# Substitutions in a minibinder against a toxin from unclassified Opitutaceae

The target was a toxin from unclassified Opitutaceae, possibly a single domain of it.

Target sequence: MSRYHLTPVALADATSIQDYIAQDSPGAAVRWLDALEQLLSRLAENPQMGRPREELRPRLRSIPLGRYVVFYRESKRGVEIIRVLHSARDIQTLFSRS

Starting minibinder: DDEEDRALDRYNSLFFRFFNENRPLLKELVASLRRGEVDEDLLRRFRRRLPSAAAEMRSLRRFIFGDDGEISEDELLEDFLAYAEAVQ

Folding the sequences together gives this model.
Amino acid sequence: MSRYHLTPVALADATSIQDYIAQDSPGAAVRWLDALEQLLSRLAENPQMGRPREELRPRLRSIPLGRYVVFYRESKRGVEIIRVLHSARDIQTLFSRS
Amino acid sequence: DDEEDRALDRYNSLFFRFFNENRPLLKELVASLRRGEVDEDLLRRFRRRLPSAAAEMRSLRRFIFGDDGEISEDELLEDFLAYAEAVQ
Repeated sequence: MSRYHLTPVALADATSIQDYIAQDSPGAAVRWLDALEQLLSRLAENPQMGRPREELRPRLRSIPLGRYVVFYRESKRGVEIIRVLHSARDIQTLFSRS
Repeated sequence: DDEEDRALDRYNSLFFRFFNENRPLLKELVASLRRGEVDEDLLRRFRRRLPSAAAEMRSLRRFIFGDDGEISEDELLEDFLAYAEAVQ
């Protein structure tokens, strides 16, 4: 069965976003998490949905979720979620530190 | 698959153990990067510690995800820095 898996960094990203949203609206935070989980399940079934981001890392892909962007890589078991970042973040700087 | 799930738990445990062993160094690195500074000495010190942890972590990734899961030491460095930044 195809699966998704969050890296430690991606889990920390999602947790921080959920906490941020919950400060204004706990209900919105729950709906955001539900939307994220639904998107990740769809990605696991169709890893090619997102656009390629080879300029950031080999085999990296991204797909939007509202004001956020999910970064992931296809794997033999589905997808591995690498980061979940606000779309206004300087994405190139975040991935180019190495 | 129970074997893959146990391997994933092992990978995560190694990640967190190495992070915690190097937390002060990683916090200093993140702080310097946020100021727009590159502390080459701190970066070099962290890079010297990385290979021993990287070997087992890369082996576990290959078992769990196959060849598509391979990561470089530089990618692993970025992951530790990103995690340190995310959790402050």

All structures and outcomes described here were predicted by computation, and none was measured in an experiment.

1. Y83F, in the binder's third helix, was predicted to leave binding about the same as in the starting design, the first reference. Phenylalanine lay against the target's P8, V9 and A12 just as tyrosine had. This small nonpolar patch seemed to use the ring, with little need for the hydroxyl. Y83 was retained.

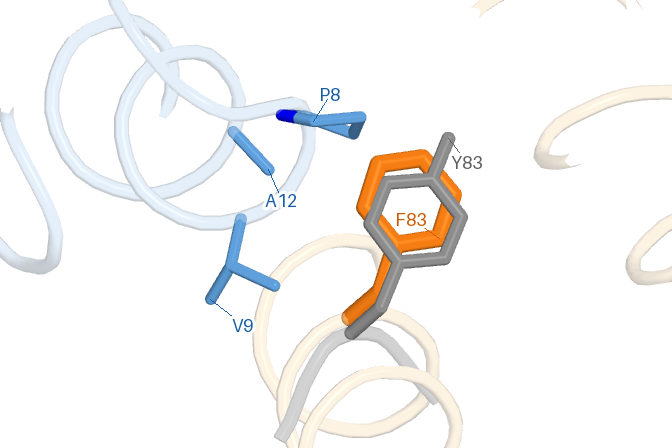
Y83F beside the target's P8, V9 and A12, with the old side chain in gray, the new one in orange and target residues in blue. These views use one predicted model apiece and draw its polar contacts as dashes; some don't hold up in repeat predictions, and the text doesn't count them.

2. R61N/E78T was predicted to weaken binding greatly, and the pair was dropped. In the reference, R61 in the binder's second helix formed a salt bridge with the target's E80, and E78 in the third formed one with the target's R57. The variant could not be placed reliably on the target. Neutralizing both charges was a plausible cause, but their shares could not be separated.

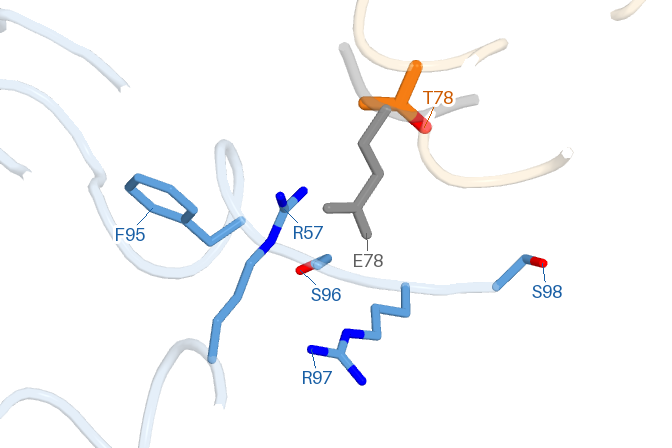
E78T with the target's R57 and F95 to S98.

3. E4F/D68H was also set aside, with binding predicted to be severely impaired. E4, in the binder's first helix, had paired with the target's R77, while the loop residue D68 lay against the target's R59 and made a backbone hydrogen bond with it. No dependable complex emerged. Both substitutions removed an acid beside an arginine, and either might have been responsible.

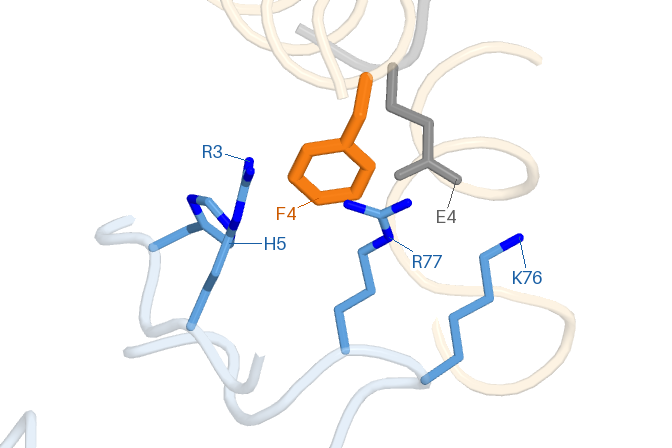
E4F near the target's R3, H5, K76 and R77.

4. For E4L/F15D, the prediction was much weaker binding, so the reference stood. Leucine could not reproduce the salt bridge from the binder's E4 to the target's R77, and aspartate put a charge where F15, also in the first helix, had covered the target's P8. The binding mode became uncertain, leaving these as possible explanations only.

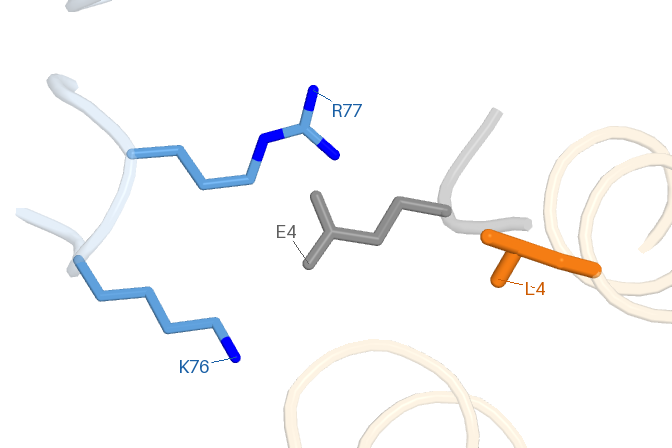
E4L near the target's K76 and R77, with the variant laid onto the earlier design's pose.

5. E78D was predicted to strengthen binding and became the new reference. The binder's glutamate had formed a salt bridge with the target's R57. The shorter aspartate instead hydrogen-bonded to S98, the last residue of the target sequence, including its backbone. The charge was unchanged, so the gain probably came from a reach better suited to the end of the target chain.

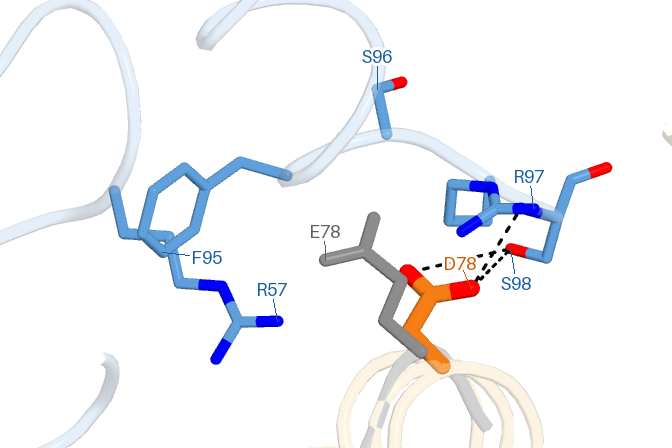
E78D with the target's R57 and F95 to S98.

6. F15N was predicted to impair binding sharply and was not kept. The binder's phenylalanine had rested on the target's P8, and with asparagine no trustworthy arrangement was found. Proline rings stack well against aromatic faces, which a small amide cannot supply. The result suggested that losing F15 could also have been enough to explain design 4.

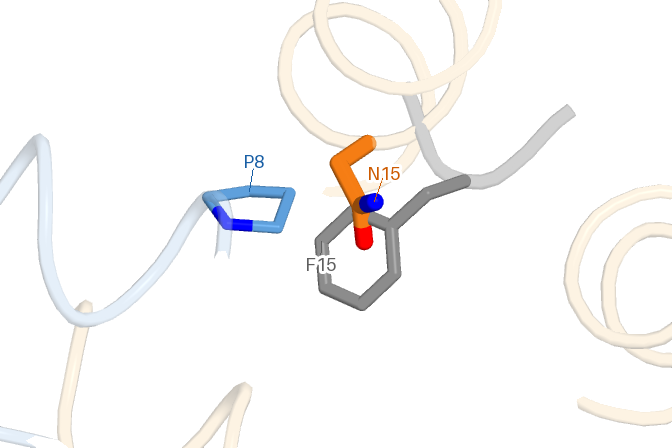
F15N beside the target's P8.

7. Reversing a charge in the binder's third helix, E85R was predicted to weaken binding. E85 had formed a salt bridge with the target's R97, whereas arginine found no lasting partner, and the hydrogen bond from the binder's D78 to the target's S98 also disappeared. Repulsion from R97 may have loosened the hold on the target's tail. E85 stayed.

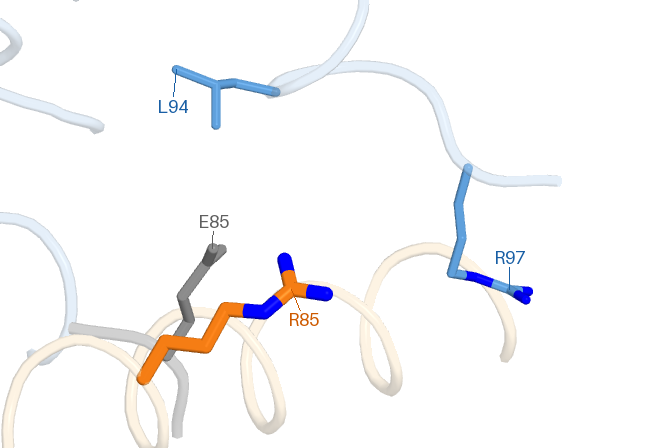
E85R near the target's L94 and R97.

8. G69K, in the loop between the binder's second and third helices, was rejected after it was predicted to weaken binding markedly. Both glycine and lysine only grazed the target's R59. However, the binder's D68 lost its packing and backbone hydrogen bond with R59, and the binder's A86 lost a backbone hydrogen bond to the target's S16. The loop may have needed glycine's flexibility, or the added positive charge may have been unwelcome near R59.

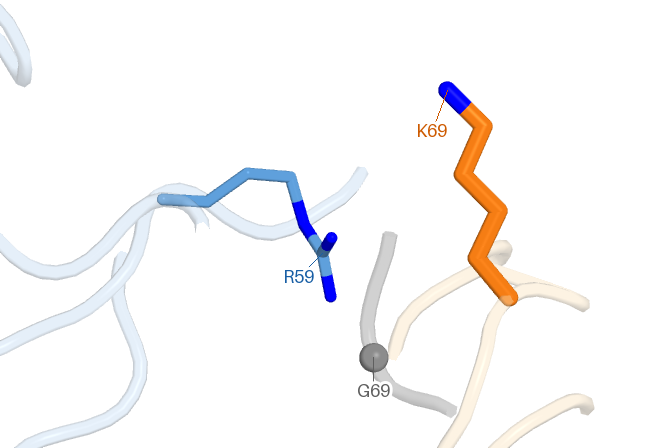
G69K near the target's R59, with the old binder laid onto the new pose.

9. I71L/D79N was predicted to impair binding and was not adopted. The binder's loop residue 71 lost its faint contact with the target's R73. In the third helix, N79 lay against the target's V9 in place of the salt bridge that D79 had made with R57. The binder's D78 and E85 also lost their bonds to the target's S98 and R97. Removing the acid was a plausible cause, though neither substitution was tested alone.

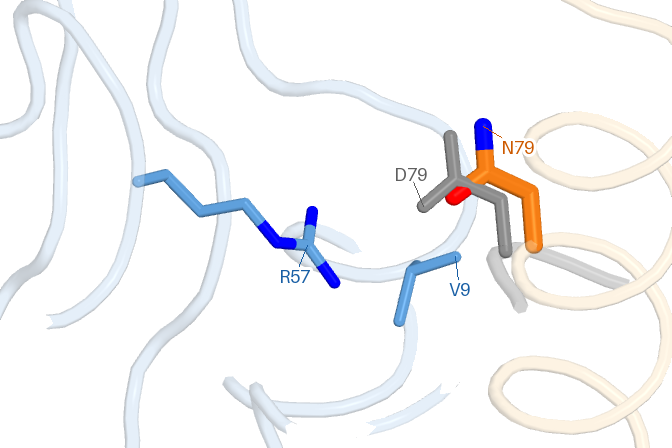
D79N with the target's V9 and R57.

10. With A86I, near the end of the binder's third helix, binding was predicted to improve, and this design became the reference. Alanine had offered a backbone hydrogen bond to the target's S16. Isoleucine instead packed against the target's A12 and D13, and the binder's D79 gained contact with the target's V9. The larger nonpolar side chain probably covered more of this target helix.

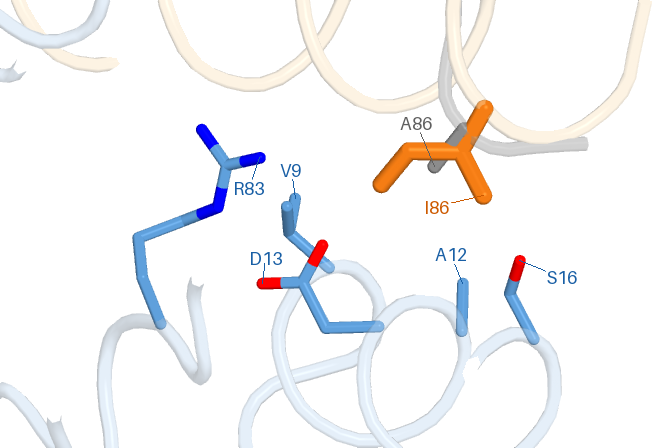
A86I with the target's V9, A12, D13, S16 and R83.

11. F65K/D78N was predicted to weaken binding drastically and was discarded. F65, in the binder's second helix, had lain on the target's S75 and E80, while D78 had hydrogen-bonded to the target's S98. The variant had no reliable docked position. It traded a ring for a flexible cation and an acid for an amide, and either change could have been costly beside so many basic target residues.

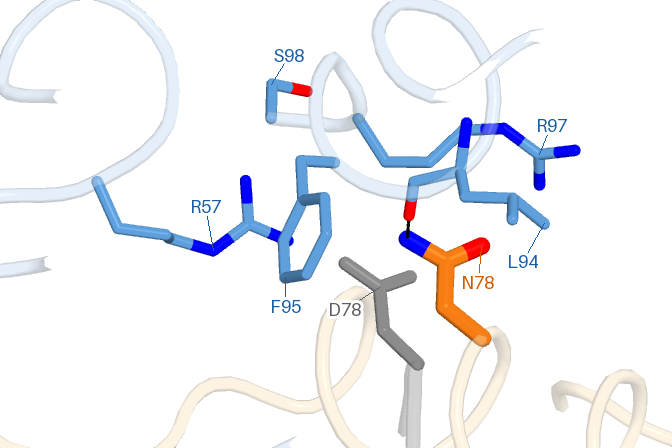
D78N near the target's R57, L94, F95, R97 and S98.

12. N12D, in the binder's first helix, was predicted to make little difference to binding. Asparagine had just brushed the target's P8, and aspartate brushed both H5 and P8. The binder's D78 gained a salt bridge with the target's R57, without an evident net benefit. The reference kept N12.

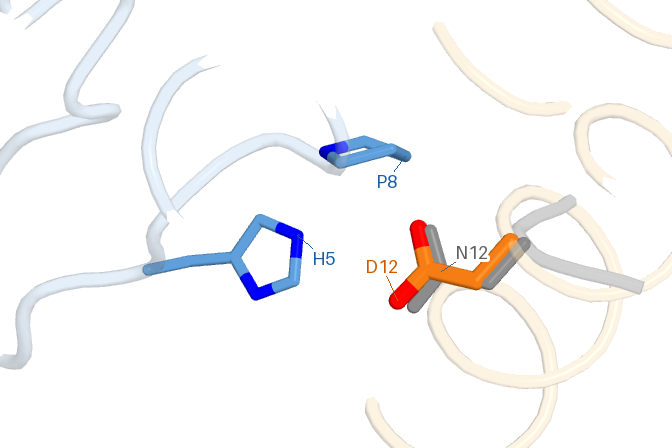
N12D beside the target's H5 and P8.

13. Binding was predicted to be essentially unchanged by D1W, which was not carried forward. The binder's first residue had made only marginal contact with the target's R3, and tryptophan made no persistent contact, while the binder's D2 gained a salt bridge with the target's R77. A large ring apparently had nothing to settle on at this end.

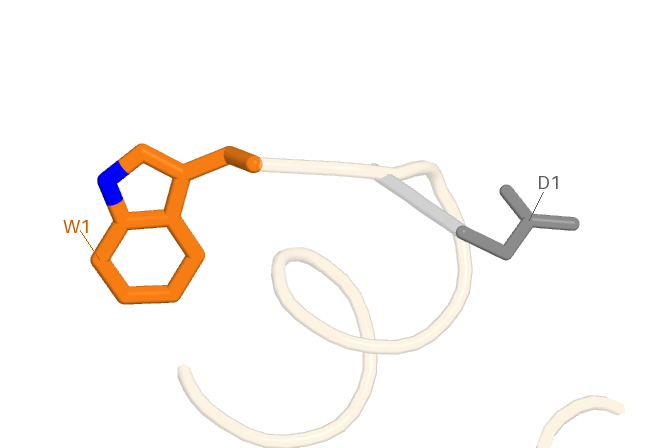
D1W, with the old binder laid onto the new pose and no target residue close enough to be drawn.

14. R61N on its own was predicted to impair binding heavily, so R61 remained. The binder's arginine had paired with the target's E80 despite lying near the like charge of R73, and asparagine held neither. The binder's E4 lost a salt bridge with the target's K76, while D1 gained one with R77. The E80 pairing apparently outweighed any repulsion, and its loss could also have accounted for design 2.

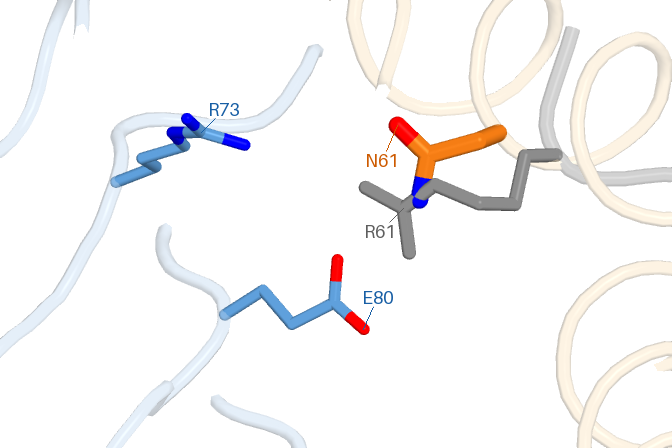
R61N with the target's R73 and E80.

15. F65P/E85P was predicted to bring a steep weakening of binding and went no further. It removed both the binder's ring on the target's S75 and E80 and its salt bridge to the target's R97, and no credible complex was obtained. Proline lacks the backbone hydrogen that helices use, so both binder helices may also have been distorted.

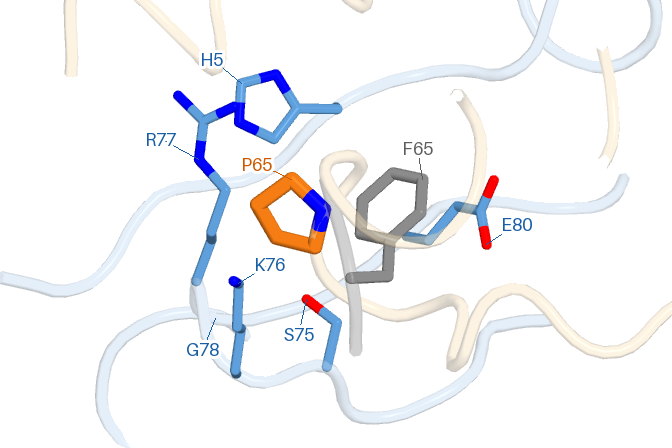
F65P near the target's H5, S75 to G78 and E80, with the variant laid onto the earlier design's pose.

16. A82G, in the binder's third helix, was predicted to weaken binding, and alanine was kept. Both residues touched the target's V9 and R83 only lightly, so the contacts did not explain the result. Glycine's poor tendency to form helices was one possible reason.

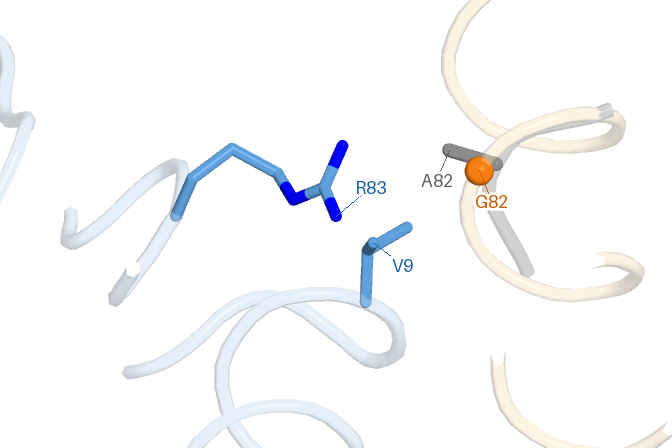
A82G near the target's V9 and R83.

17. N12D/F65Y was predicted to improve binding, and both substitutions entered the reference. The binder's D12 again only skimmed the target's H5 and P8, while Y65 covered the target's S75 and E80 as phenylalanine had. Since N12D alone had changed little, the gain probably came from tyrosine, alone or together with D12. Its hydroxyl might suit these polar surroundings, although no new hydrogen bond was seen.

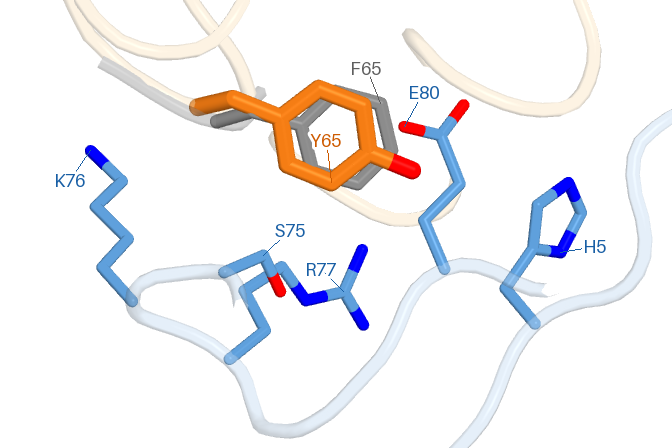
F65Y with the target's H5, S75, K76, R77 and E80.

18. For L8I/E75Y, binding was predicted to be far weaker, and the reference was unchanged. In the binder's first helix, I8 still lay against the target's H5. In the third, Y75 packed on the target's R57 and P58 but gave up the salt bridges of E75 to R57 and R73. The binder's D68 also lost its backbone hydrogen bond to the target's R59. The missing charge seemed the likelier cause, though an effect of isoleucine could not be excluded.

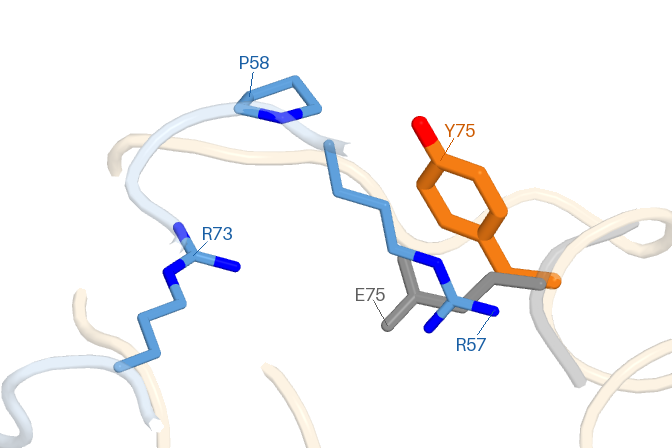
E75Y with the target's R57, P58 and R73.

19. F16V/A53V was predicted to strengthen binding and was accepted. In the binder's first helix, V16 kept only slight contact with the target's P8, on which F16 had packed. Residue 53, in the second helix, had no stable target contact before or after. The binder's D12 gained a hydrogen bond to the target's H5, and F15 and L81 gained packing on the target's V9 and S98, respectively. The binder's E4 and D79 lost packing on the target's R77 and V9. The binder may have settled differently, but neither substitution could be credited alone.

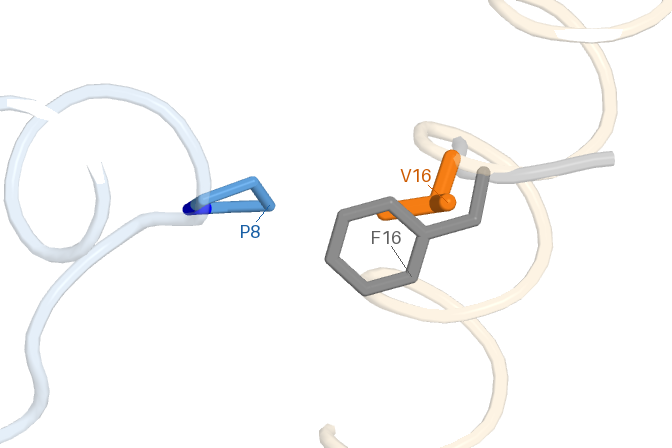
F16V beside the target's P8.

Design 19 was the best overall and was predicted to bind far more strongly than the starting design. It carried N12D, F16V, A53V, F65Y, E78D and A86I.

Final minibinder: DDEEDRALDRYDSLFVRFFNENRPLLKELVASLRRGEVDEDLLRRFRRRLPSVAAEMRSLRRFIYGDDGEISEDELLDDFLAYAEIVQ

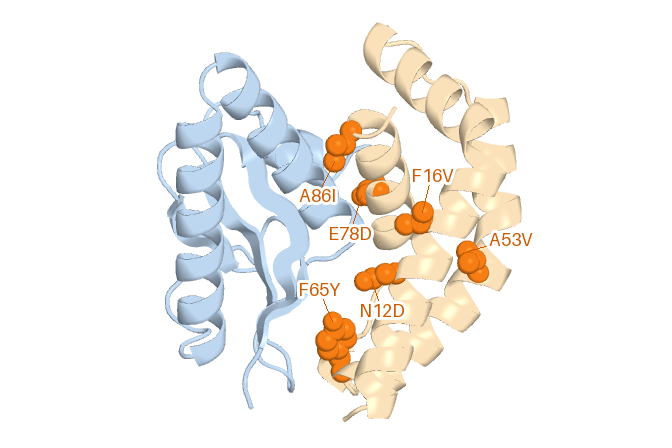
The final complex, with the target in pale blue, the binder in pale orange and side chains that differ from the start as orange spheres.

The predictions favored a binder that met this target's arginines with acids. In the final complex, the binder's E4 and D5 paired with the target's R77, D68 with R59, E75 with R57 and R73, D79 with R57, and E85 with R97. Of these, only E85 was changed in isolation. At binder position 78, aspartate was preferred to glutamate and hydrogen-bonded to the target's tail. The important opposite charge was the binder's R61, facing the target's E80.

The predictions also favored nonpolar cover for the target helix bearing P8, V9 and A12: an aromatic ring at binder position 15, tyrosine or phenylalanine at 83, and isoleucine over alanine at 86. Binder position 16 did not need its ring, at least alongside V53. Position 65 did best with tyrosine against the target's S75 and E80.

The changes to avoid, by these predictions, were small polar residues at binder positions 15 and 61, charge reversal at 85, lysine in place of the loop glycine at 69, and glycine at helical position 82. Paired substitutions argued less directly against neutralizing the interface acids or putting proline into the helices.